User: The target is a chemoreceptor zinc-binding domain-containing protein from Aquificales, possibly just one domain of it. What site does this 70-residue minibinder face?

Target sequence: MPLTRLKELLGEADMLISQHAIYISKLERAVKNREEFAHKTCHECNFGVKWDSIVVPIKDELPQEVKALVEEIEKIHCEFHEVGMQIDPKNPQPSDEEKLNRMKELSASLFQKLLALKRLVKQE

Starting binder: QNRLAGLSRRDLRRLFHILDRNMLRDLIASQGPNPAVAEVIEYLEEEIAAAPSDDDDDDELIEMMKDLDY

In silico complex, binder last:
């Protein structure tokens, strides 16, 4: 059943989203040390890979309220990675600190929306 | 040396939550109050407190996790 797989993903998704804290930490270190950084799109991180496998195929079958929140999560998550890709660690800029802070805020917003989705999709 | 390999999924989840919570606390300290961030910190603190832990290893394991590719 599609909802069963979604509920299983939601049970681990908070951990997967918290992995973005490591991603930010590594990007911060790369900027500090002027090192190369392997940027990831929102389709390439662990959360994104599982999301694309489980949620995207069933998105159009979800009730409208659930689908709207799913789409909001997707937008926030991809913005997180898009902001990160604006940072070139080998050519640090003064604006990079603000972008890193924006990524942290987006990660928190993503987490908050995930919690809202979990509440909306209750298990029986 | 390979101490991360022996951790359960629940143990790893707890350590990811600690790292995330610490990052968000630093954000509040540097940028000022943010109700959405504070809500997530509160949730993470509850999850961390509810999980079984081997507390004497947390700081070392978190530093090792920062070197892994995610």
């Amino acid at each position: 059943m599609p909802l069963t797989r979604l509920k299983e993903l939601l049970g681990e998704a908070d951990m997967l989203i918290s992995q973005h804290a490591i991603y930010i930490s590594k990007l911060e270190r790369a900027v500090k040390n002027r090192e190369e950084f392997a940027h990831k799109t929102c389709h390439e991180c662990n959360f994104g890979v599982k999301w694309d496998s489980i949620v995207v195929p069933i998105k159009d079958e979800l009730p409208q309220e659930v689908k709207a929140l799913v789409e909001e999560i997707e937008k926030i998550h991809c913005e997180f990675h898009e902001v990160g890709m604006q940072i070139d660690p080998k050519n640090p800029q003064p604006s990079d600190e603000e972008k890193l802070n924006r990524m942290k805020e987006l990660s928190a917003s993503l987490f908050q929306k995930l919690l809202a989705l979990k509440r909306l999709v209750k298990q029986e | 040396q390979n101490r991360l390999a022996g951790l359960s999924r629940r143990d790893l989840r707890r350590l990811f939550h600690i790292l995330d919570r610490n990052m968000l606390r630093d954000l509040i300290a540097s940028q000022g109050p943010n109700p959405a961030v504070a809500e997530v910190i509160e949730y993470l603190e509850e999850e961390i407190a509810a999980a079984p832990s081997d507390d004497d290893d947390d700081d070392e394991l978190i530093e090792m996790m920062k070197d892994l590719d995610y």

Expert: The site is mostly helical. The target offers nonpolar side chains, including Met15, Ala21, Ile22, Ala108 and Phe111, among charged ones such as Asp14, Arg29 and Lys104. All structures and outcomes here are predictions from a model, with no experimental test behind them. Each candidate is compared with the parent sequence, meaning the best binder so far.

User: What happens with glycine in place of the binder's Gln31?

Expert: Predicted binding is essentially unchanged, so the parent sequence stays. Gln31, in the first helix, rests against target Asn101. Glycine gives up that contact while binder Val37 settles against target Ala108, suggesting that the glutamine is dispensable.

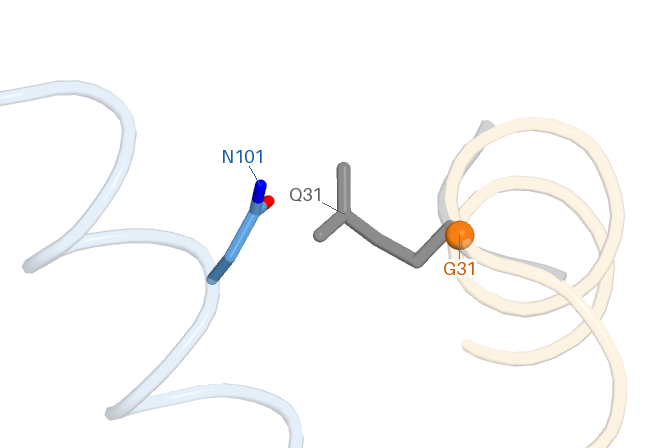
Glycine in place of Gln31 near target Asn101, with the old side chain gray, the new residue orange and the target blue. Here and below, any dashes link polar atoms that lie close in one sampled model; the text follows the consensus of the predictions, so the two can differ.

User: And tryptophan in place of Leu24?

Expert: The calculation strongly disfavors it. This first-helix leucine sits on target Ala108. Tryptophan also reaches target Lys104 and Ser107, but binder Leu27 and Gln31 lose touch with target Asn101. The large ring may wedge that end of the helix away.

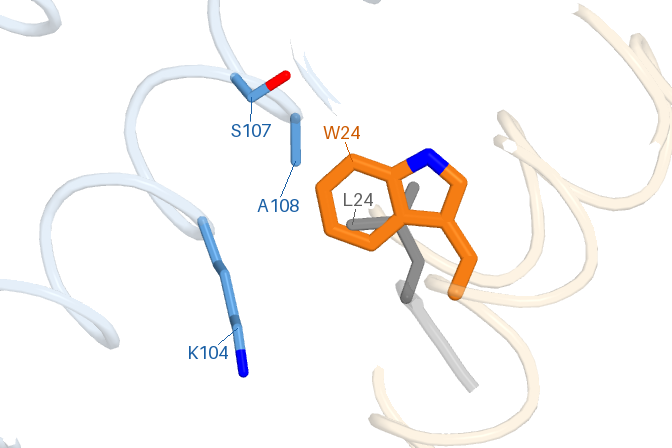
Tryptophan in place of Leu24, beside target Lys104, Ser107 and Ala108.

User: What about glutamate in place of Leu27, glutamine in place of Ala36 and tryptophan in place of Val37?

Expert: Together they are predicted to impair binding severely. Binder Leu27 lies against target Asn101 and Lys104, while the two second-helix residues only graze the target. No reliable bound arrangement emerges, and either added charge or added bulk could be responsible.

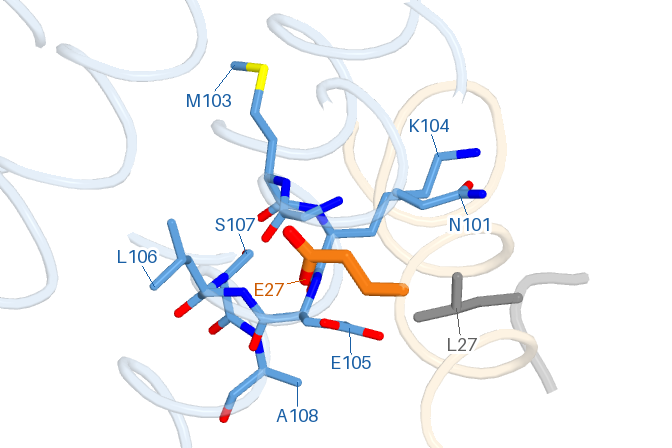
Glutamate in place of Leu27, overlaid on the parent pose near target Asn101, Lys104 and Glu105.

User: How does alanine in place of Val37 fare?

Expert: It is predicted to improve binding and enters the parent sequence. Both side chains merely brush target Ala108, but other contacts change. Binder Ala36 takes over from Val40 against that alanine, binder His17 meets target Asp14 and hydrogen-bonds to target Ser18, and binder Leu27 leaves target Asn101. A smaller side chain may let the helices seat better.

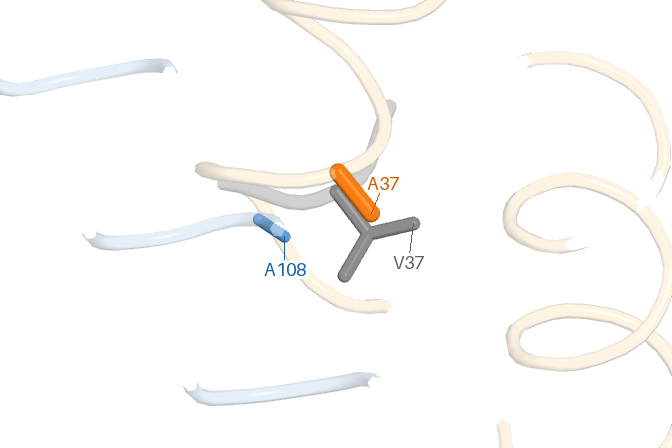
Alanine in place of Val37, beside target Ala108.

User: What does glutamate in place of Met23 do?

Expert: It is heavily disfavored by the calculation. From the first helix, methionine nestles against target Ala21, Ile24 and Lys104, whereas the candidate cannot be placed reliably. Burying a charge on this largely nonpolar patch is probably costly, even beside a lysine.

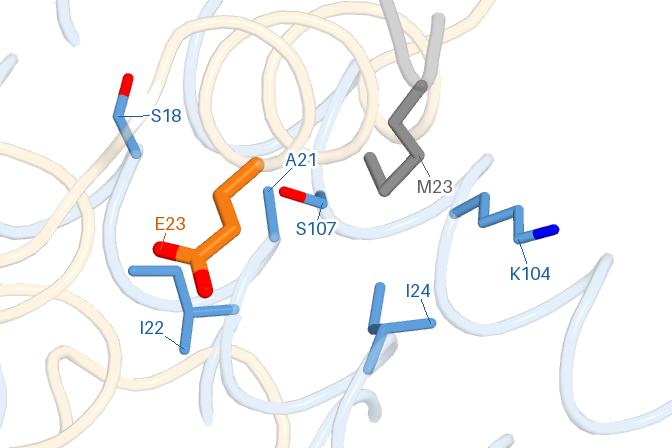
Glutamate in place of Met23, overlaid on the parent pose near target Ala21, Ile24 and Lys104.

User: And alanine in place of Leu19, with phenylalanine in place of Leu27?

Expert: This pair is predicted to impair binding greatly. In the binder's first helix, Leu19 covers target Ala21 and Ile22, and Leu27 meets target Lys104 and Glu105. One replacement removes nonpolar surface and the other adds a rigid ring, but their effects cannot be separated, and the new arrangement is uncertain.

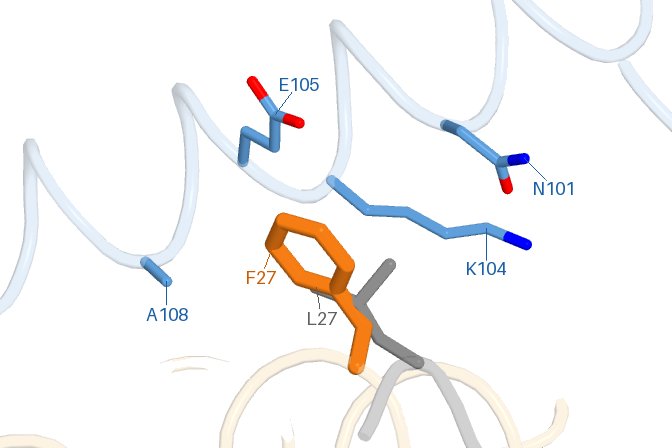
Phenylalanine in place of Leu27, near target Asn101, Lys104, Glu105 and Ala108.

User: What about arginine in place of Asp55 and glutamate in place of Leu68?

Expert: The calculation favors this candidate, which becomes the parent sequence. Both positions lie in binder loops. Position 55 has no lasting target contact before or after, and position 68 keeps its backbone hydrogen bond to target Lys26. Binder Lys66 gains a hydrogen bond to target Ser25. Glutamate may suit the positive charge nearby, though neither replacement can be credited alone.

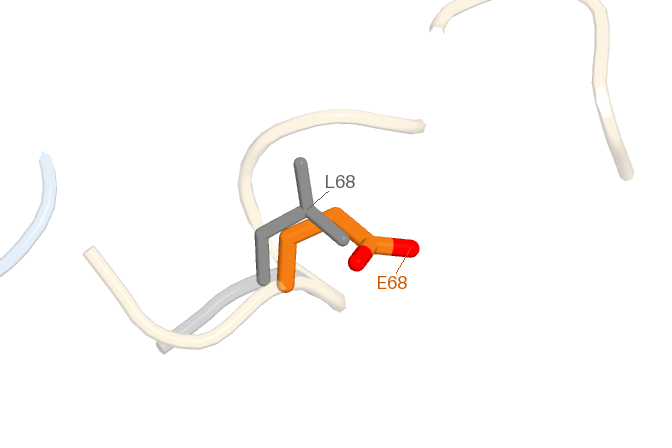
Glutamate in place of Leu68, with no target residue close enough to draw.

User: Suppose there is tyrosine in place of Leu27, methionine in place of Tyr43 and tryptophan in place of Glu68?

Expert: Binding is predicted to be greatly impaired, and the new contacts are unresolved. In the parent sequence, second-helix Tyr43 hydrogen-bonds to target Asp14 and leans on target Phe111 and Leu115. Methionine lacks its hydroxyl, but the new rings near target Lys104 and Lys26 could also contribute.

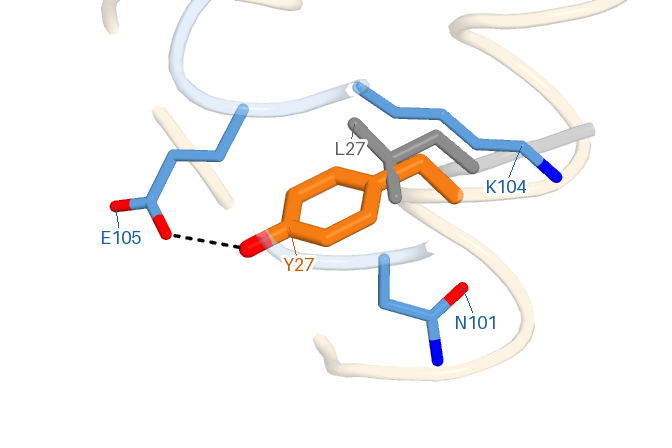
Tyrosine in place of Leu27, near target Asn101, Lys104 and Glu105.

User: How about tyrosine in place of Arg13 and threonine in place of Lys66?

Expert: The calculation strongly disfavors them and yields no dependable complex. First-helix Arg13 forms a salt bridge with target Asp14, while third-helix Lys66 hydrogen-bonds to target Ser25 and, through the backbone, target Arg29. Losing the salt bridge may matter, as may threonine's poorer fit to a helix.

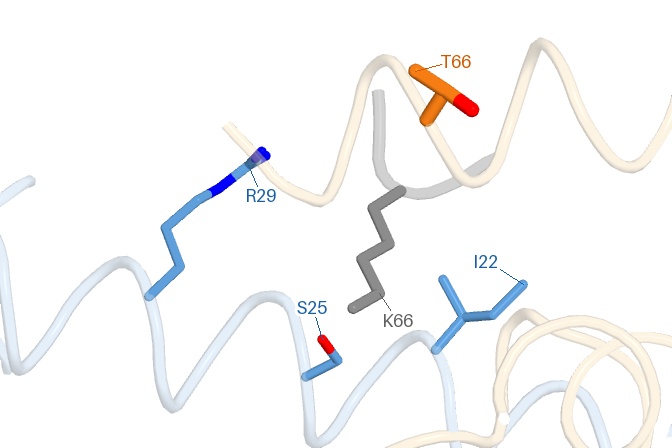
Threonine in place of Lys66, overlaid on the parent pose near target Ile22, Ser25 and Arg29.

User: What happens with asparagine in place of Phe16?

Expert: It is predicted to impair binding sharply. This first-helix ring spans target Met15, Gln19 and Ile22. With asparagine the binder shifts, leaving that residue skimming target Lys104, Ser107 and Ala108, and binder Lys66 loses its hydrogen bonds. The ring appears to be an anchor that a small polar group cannot replace.

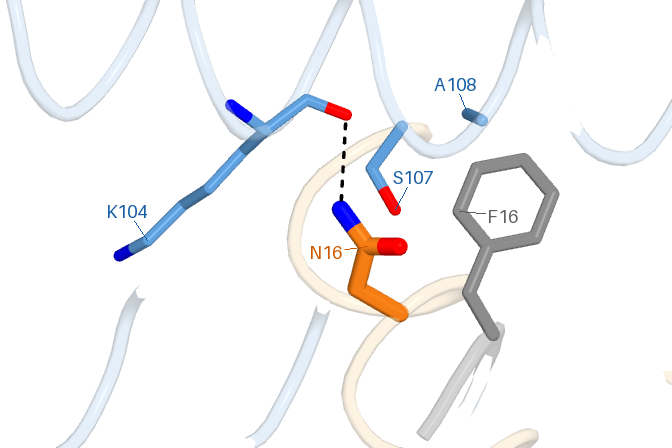
Asparagine in place of Phe16 near target Lys104, Ser107 and Ala108, with the old binder overlaid on the new pose.

User: And methionine in place of Ala36, with glutamine in place of Glu47?

Expert: This second-helix pair is strongly disfavored by the calculation. Binder Ala36 fits against target Ala108 and Gln112, and binder Glu47 lies near the like-charged target Asp14. Glutamine should ease that repulsion, so crowding by methionine is plausible, but there is no trustworthy structure to confirm it.

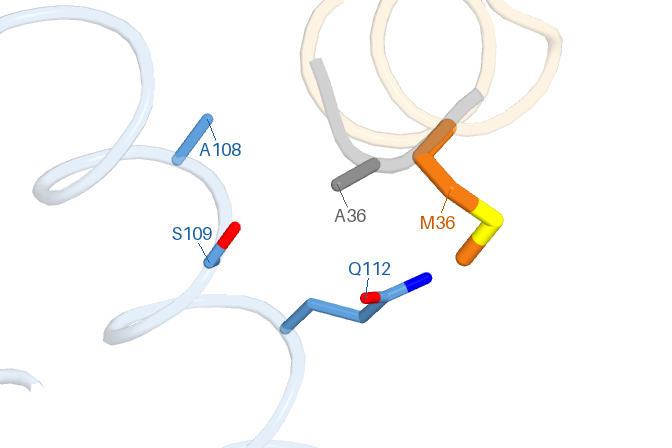
Methionine in place of Ala36, overlaid on the parent pose near target Ala108, Ser109 and Gln112.

User: What of leucine in place of Asp20, leucine in place of Tyr43 and asparagine in place of Lys66?

Expert: A large impairment of binding is predicted. Binder Leu20, in the first helix, trades a hydrogen bond to target Ser18 for contact with target Phe111, and binder Asn66 keeps the lysine's hydrogen bonds. Binder Leu43, however, loses target Asp14 and Phe111, while binder Ala36 loses its packing and Glu39 its salt bridge to target Arg119. A loosened second helix is a likely explanation.

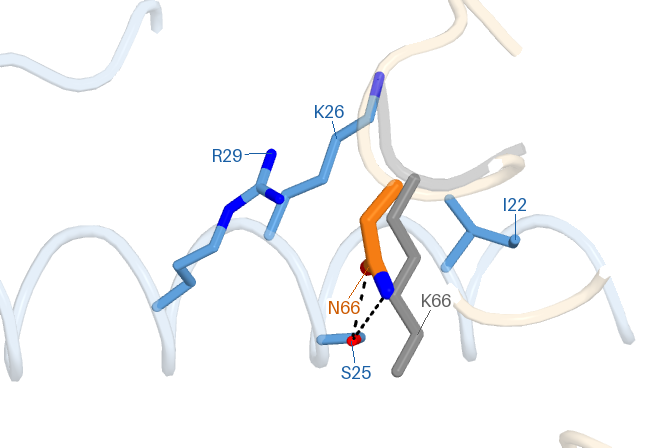
Asparagine in place of Lys66, near target Ile22, Ser25, Lys26 and Arg29.

User: How do phenylalanine in place of His17 and isoleucine in place of Met23 compare?

Expert: The calculation is about neutral, and neither is carried forward. First-helix Phe17 touches target Asp14 and Ser18 without histidine's hydrogen bond. Binder Ile23 retains target Ala21 and Lys104 but loses target Ile24. Set beside the glutamate result, this suggests that nonpolar character matters more at position 23 than exact shape.

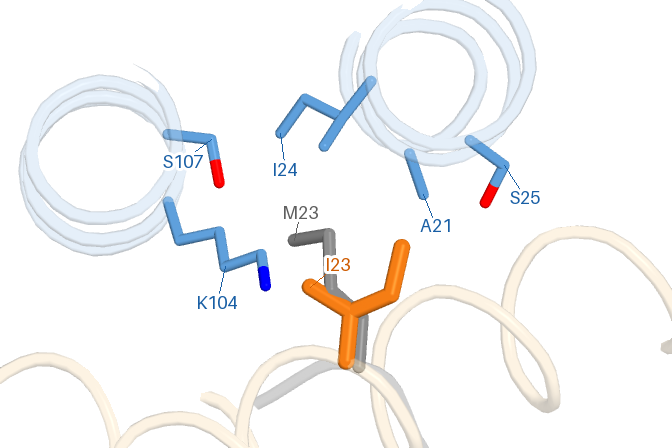
Isoleucine in place of Met23, near target Ala21, Ile24 and Lys104.

User: What about phenylalanine in place of His17, alanine in place of Leu19 and methionine in place of Asp20?

Expert: They are predicted to improve binding, and all three join the parent sequence. Binder Asp20 meets only target Ser18 and Ala21, whereas methionine also reaches target Ile17, Ser107 and Phe111. Binder Phe17 lies on target Asp14 and Met15, and binder Ala19 largely withdraws from target Ala21 and Ile22. Methionine's broader packing may outweigh the lost hydrogen bonds to target Ser18, although its effect is not isolated.

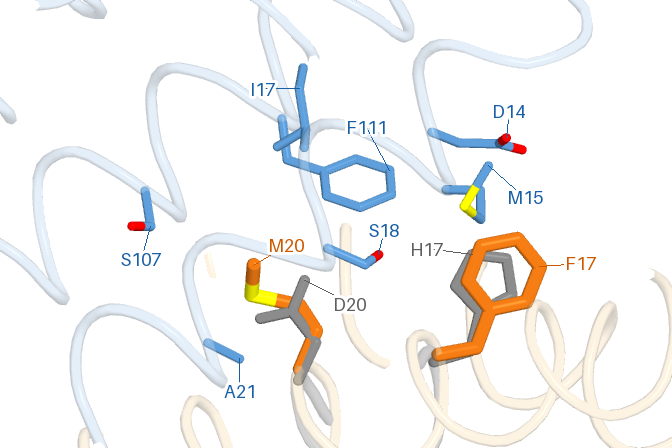
Methionine in place of Asp20 and phenylalanine in place of His17, near target Asp14, Met15, Ile17, Ser18 and Phe111.

User: And aspartate in place of Phe17, asparagine in place of Glu68 and isoleucine in place of Tyr70?

Expert: The calculation disfavors this candidate. The binder's tail keeps its backbone hydrogen bond to target Lys26 and its contact with target Gln19. Binder Asp17, though, loses the ring's packing on target Asp14 and Met15. That loss, perhaps with repulsion between the aspartates, could explain the result.

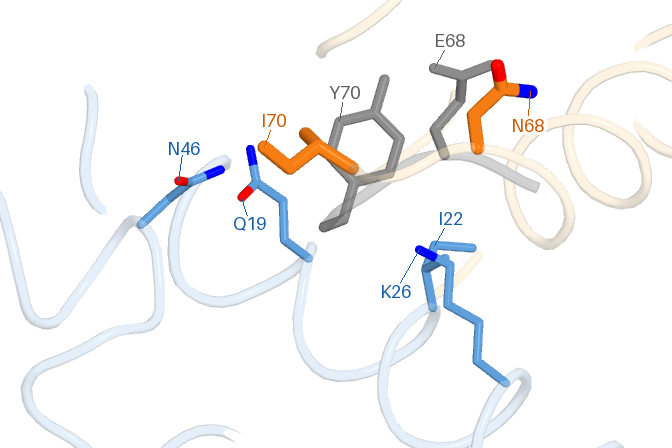
Isoleucine in place of Tyr70 and asparagine in place of Glu68, near target Gln19, Ile22, Lys26 and Asn46.

User: What follows from proline in place of Leu24 and glycine in place of Met65?

Expert: They are predicted to impair binding badly, leaving the binder's placement uncertain. Binder Leu24 covers target Ala108, and binder Met65 covers target Ile22. Both sit in helices, which proline and glycine tend to destabilize, so the fold may suffer along with the packing.

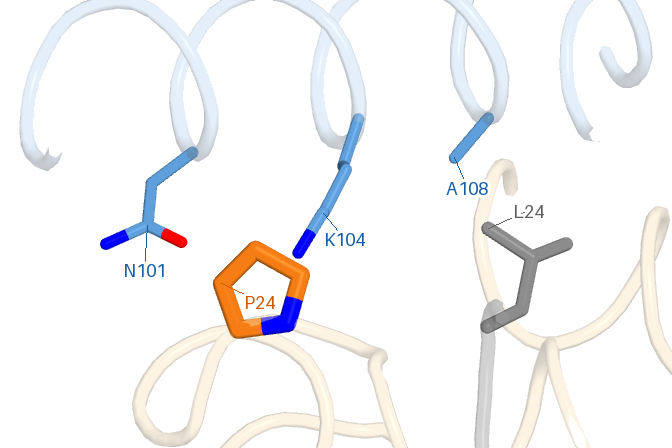
Proline in place of Leu24, overlaid on the parent pose near target Asn101, Lys104 and Ala108.

User: How about glutamate in place of Arg9 and aspartate in place of Glu45?

Expert: Little change in binding is predicted, so the parent sequence stands. First-helix position 9 loses its salt bridge to target Glu12, second-helix position 45 has no steady partner either way, and binder Ala19 gains contact with target Ile22. The salt bridge seems to contribute little.

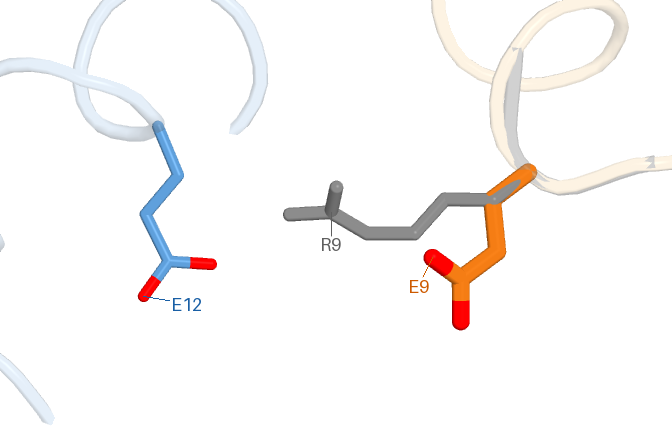
Glutamate in place of Arg9, near target Glu12.

User: And serine in place of Asn34?

Expert: The calculation has no clear preference, and asparagine stays. This binder loop residue only skims target Glu105 and Ala108. Serine makes no lasting contact, but there is probably little to lose.

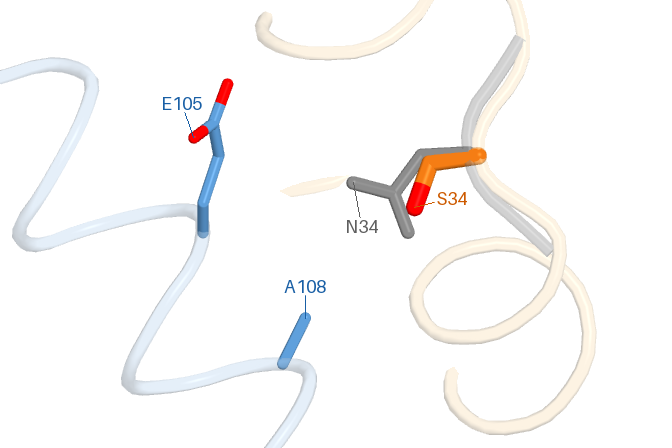
Serine in place of Asn34, near target Glu105 and Ala108.

User: What does methionine in place of Leu44 do?

Expert: Predicted binding stays about level, and leucine is retained. Either side chain reaches target Phe111 from the second helix. Nearby changes may offset each other: binder Phe17 moves from target Met15 toward target Ser18 and Phe111, while binder Tyr43 loses a hydrogen bond to target Lys118.

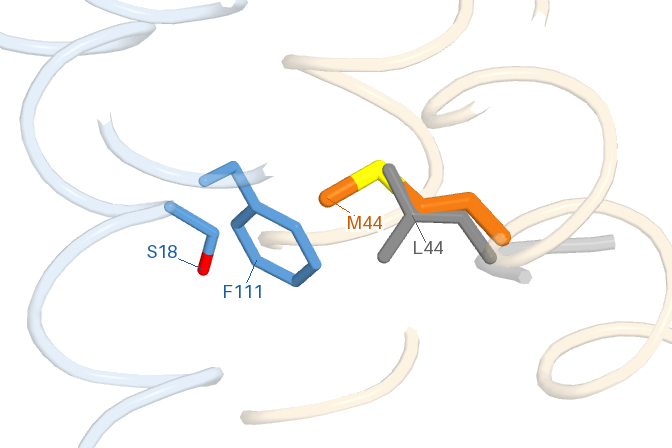
Methionine in place of Leu44, near target Ser18 and Phe111.

User: Which candidate is best overall?

Expert: It combines phenylalanine in place of His17, alanine in place of Leu19, methionine in place of Asp20, alanine in place of Val37, arginine in place of Asp55 and glutamate in place of Leu68. The calculation strongly favors it over the start and models its interface with confidence.

Its sequence: QNRLAGLSRRDLRRLFFIAMRNMLRDLIASQGPNPAAAEVIEYLEEEIAAAPSDRDDDDELIEMMKDEDY

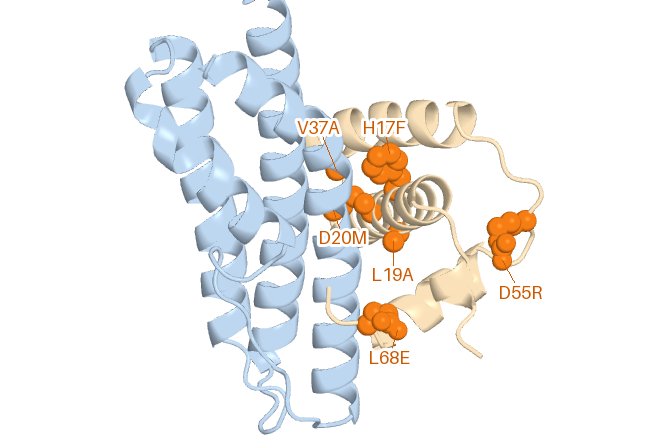
The whole final complex, with the target pale blue, the binder pale orange and side chains that differ from the start as orange spheres.

User: What does this target want from a binder?

Expert: The predictions favor a nonpolar face on the binder's first helix. Single replacements support keeping Phe16 against target Met15 and Ile22, a nonpolar residue at position 23 against target Ala21, and moderately sized Leu24 against target Ala108. They also favor a small alanine at second-helix position 37.

Combined replacements give less certain support to binder Met20 reaching target Phe111, Phe17 beside it, leucine at 27 and alanine at 36. The same goes for binder Arg13 and Tyr43, which offer a positive charge and a hydroxyl to target Asp14. Binder positions 9, 31, 34 and 45 look tolerant, and 44 accepts leucine or methionine.

The predictions disfavor a small polar residue at binder position 16, negative charge at 23 and a bulky ring at 24. More tentatively, they argue against rings or glutamate at 27, longer side chains at 36, losing the tyrosine at 43, and helix-breaking residues at 24 and 65.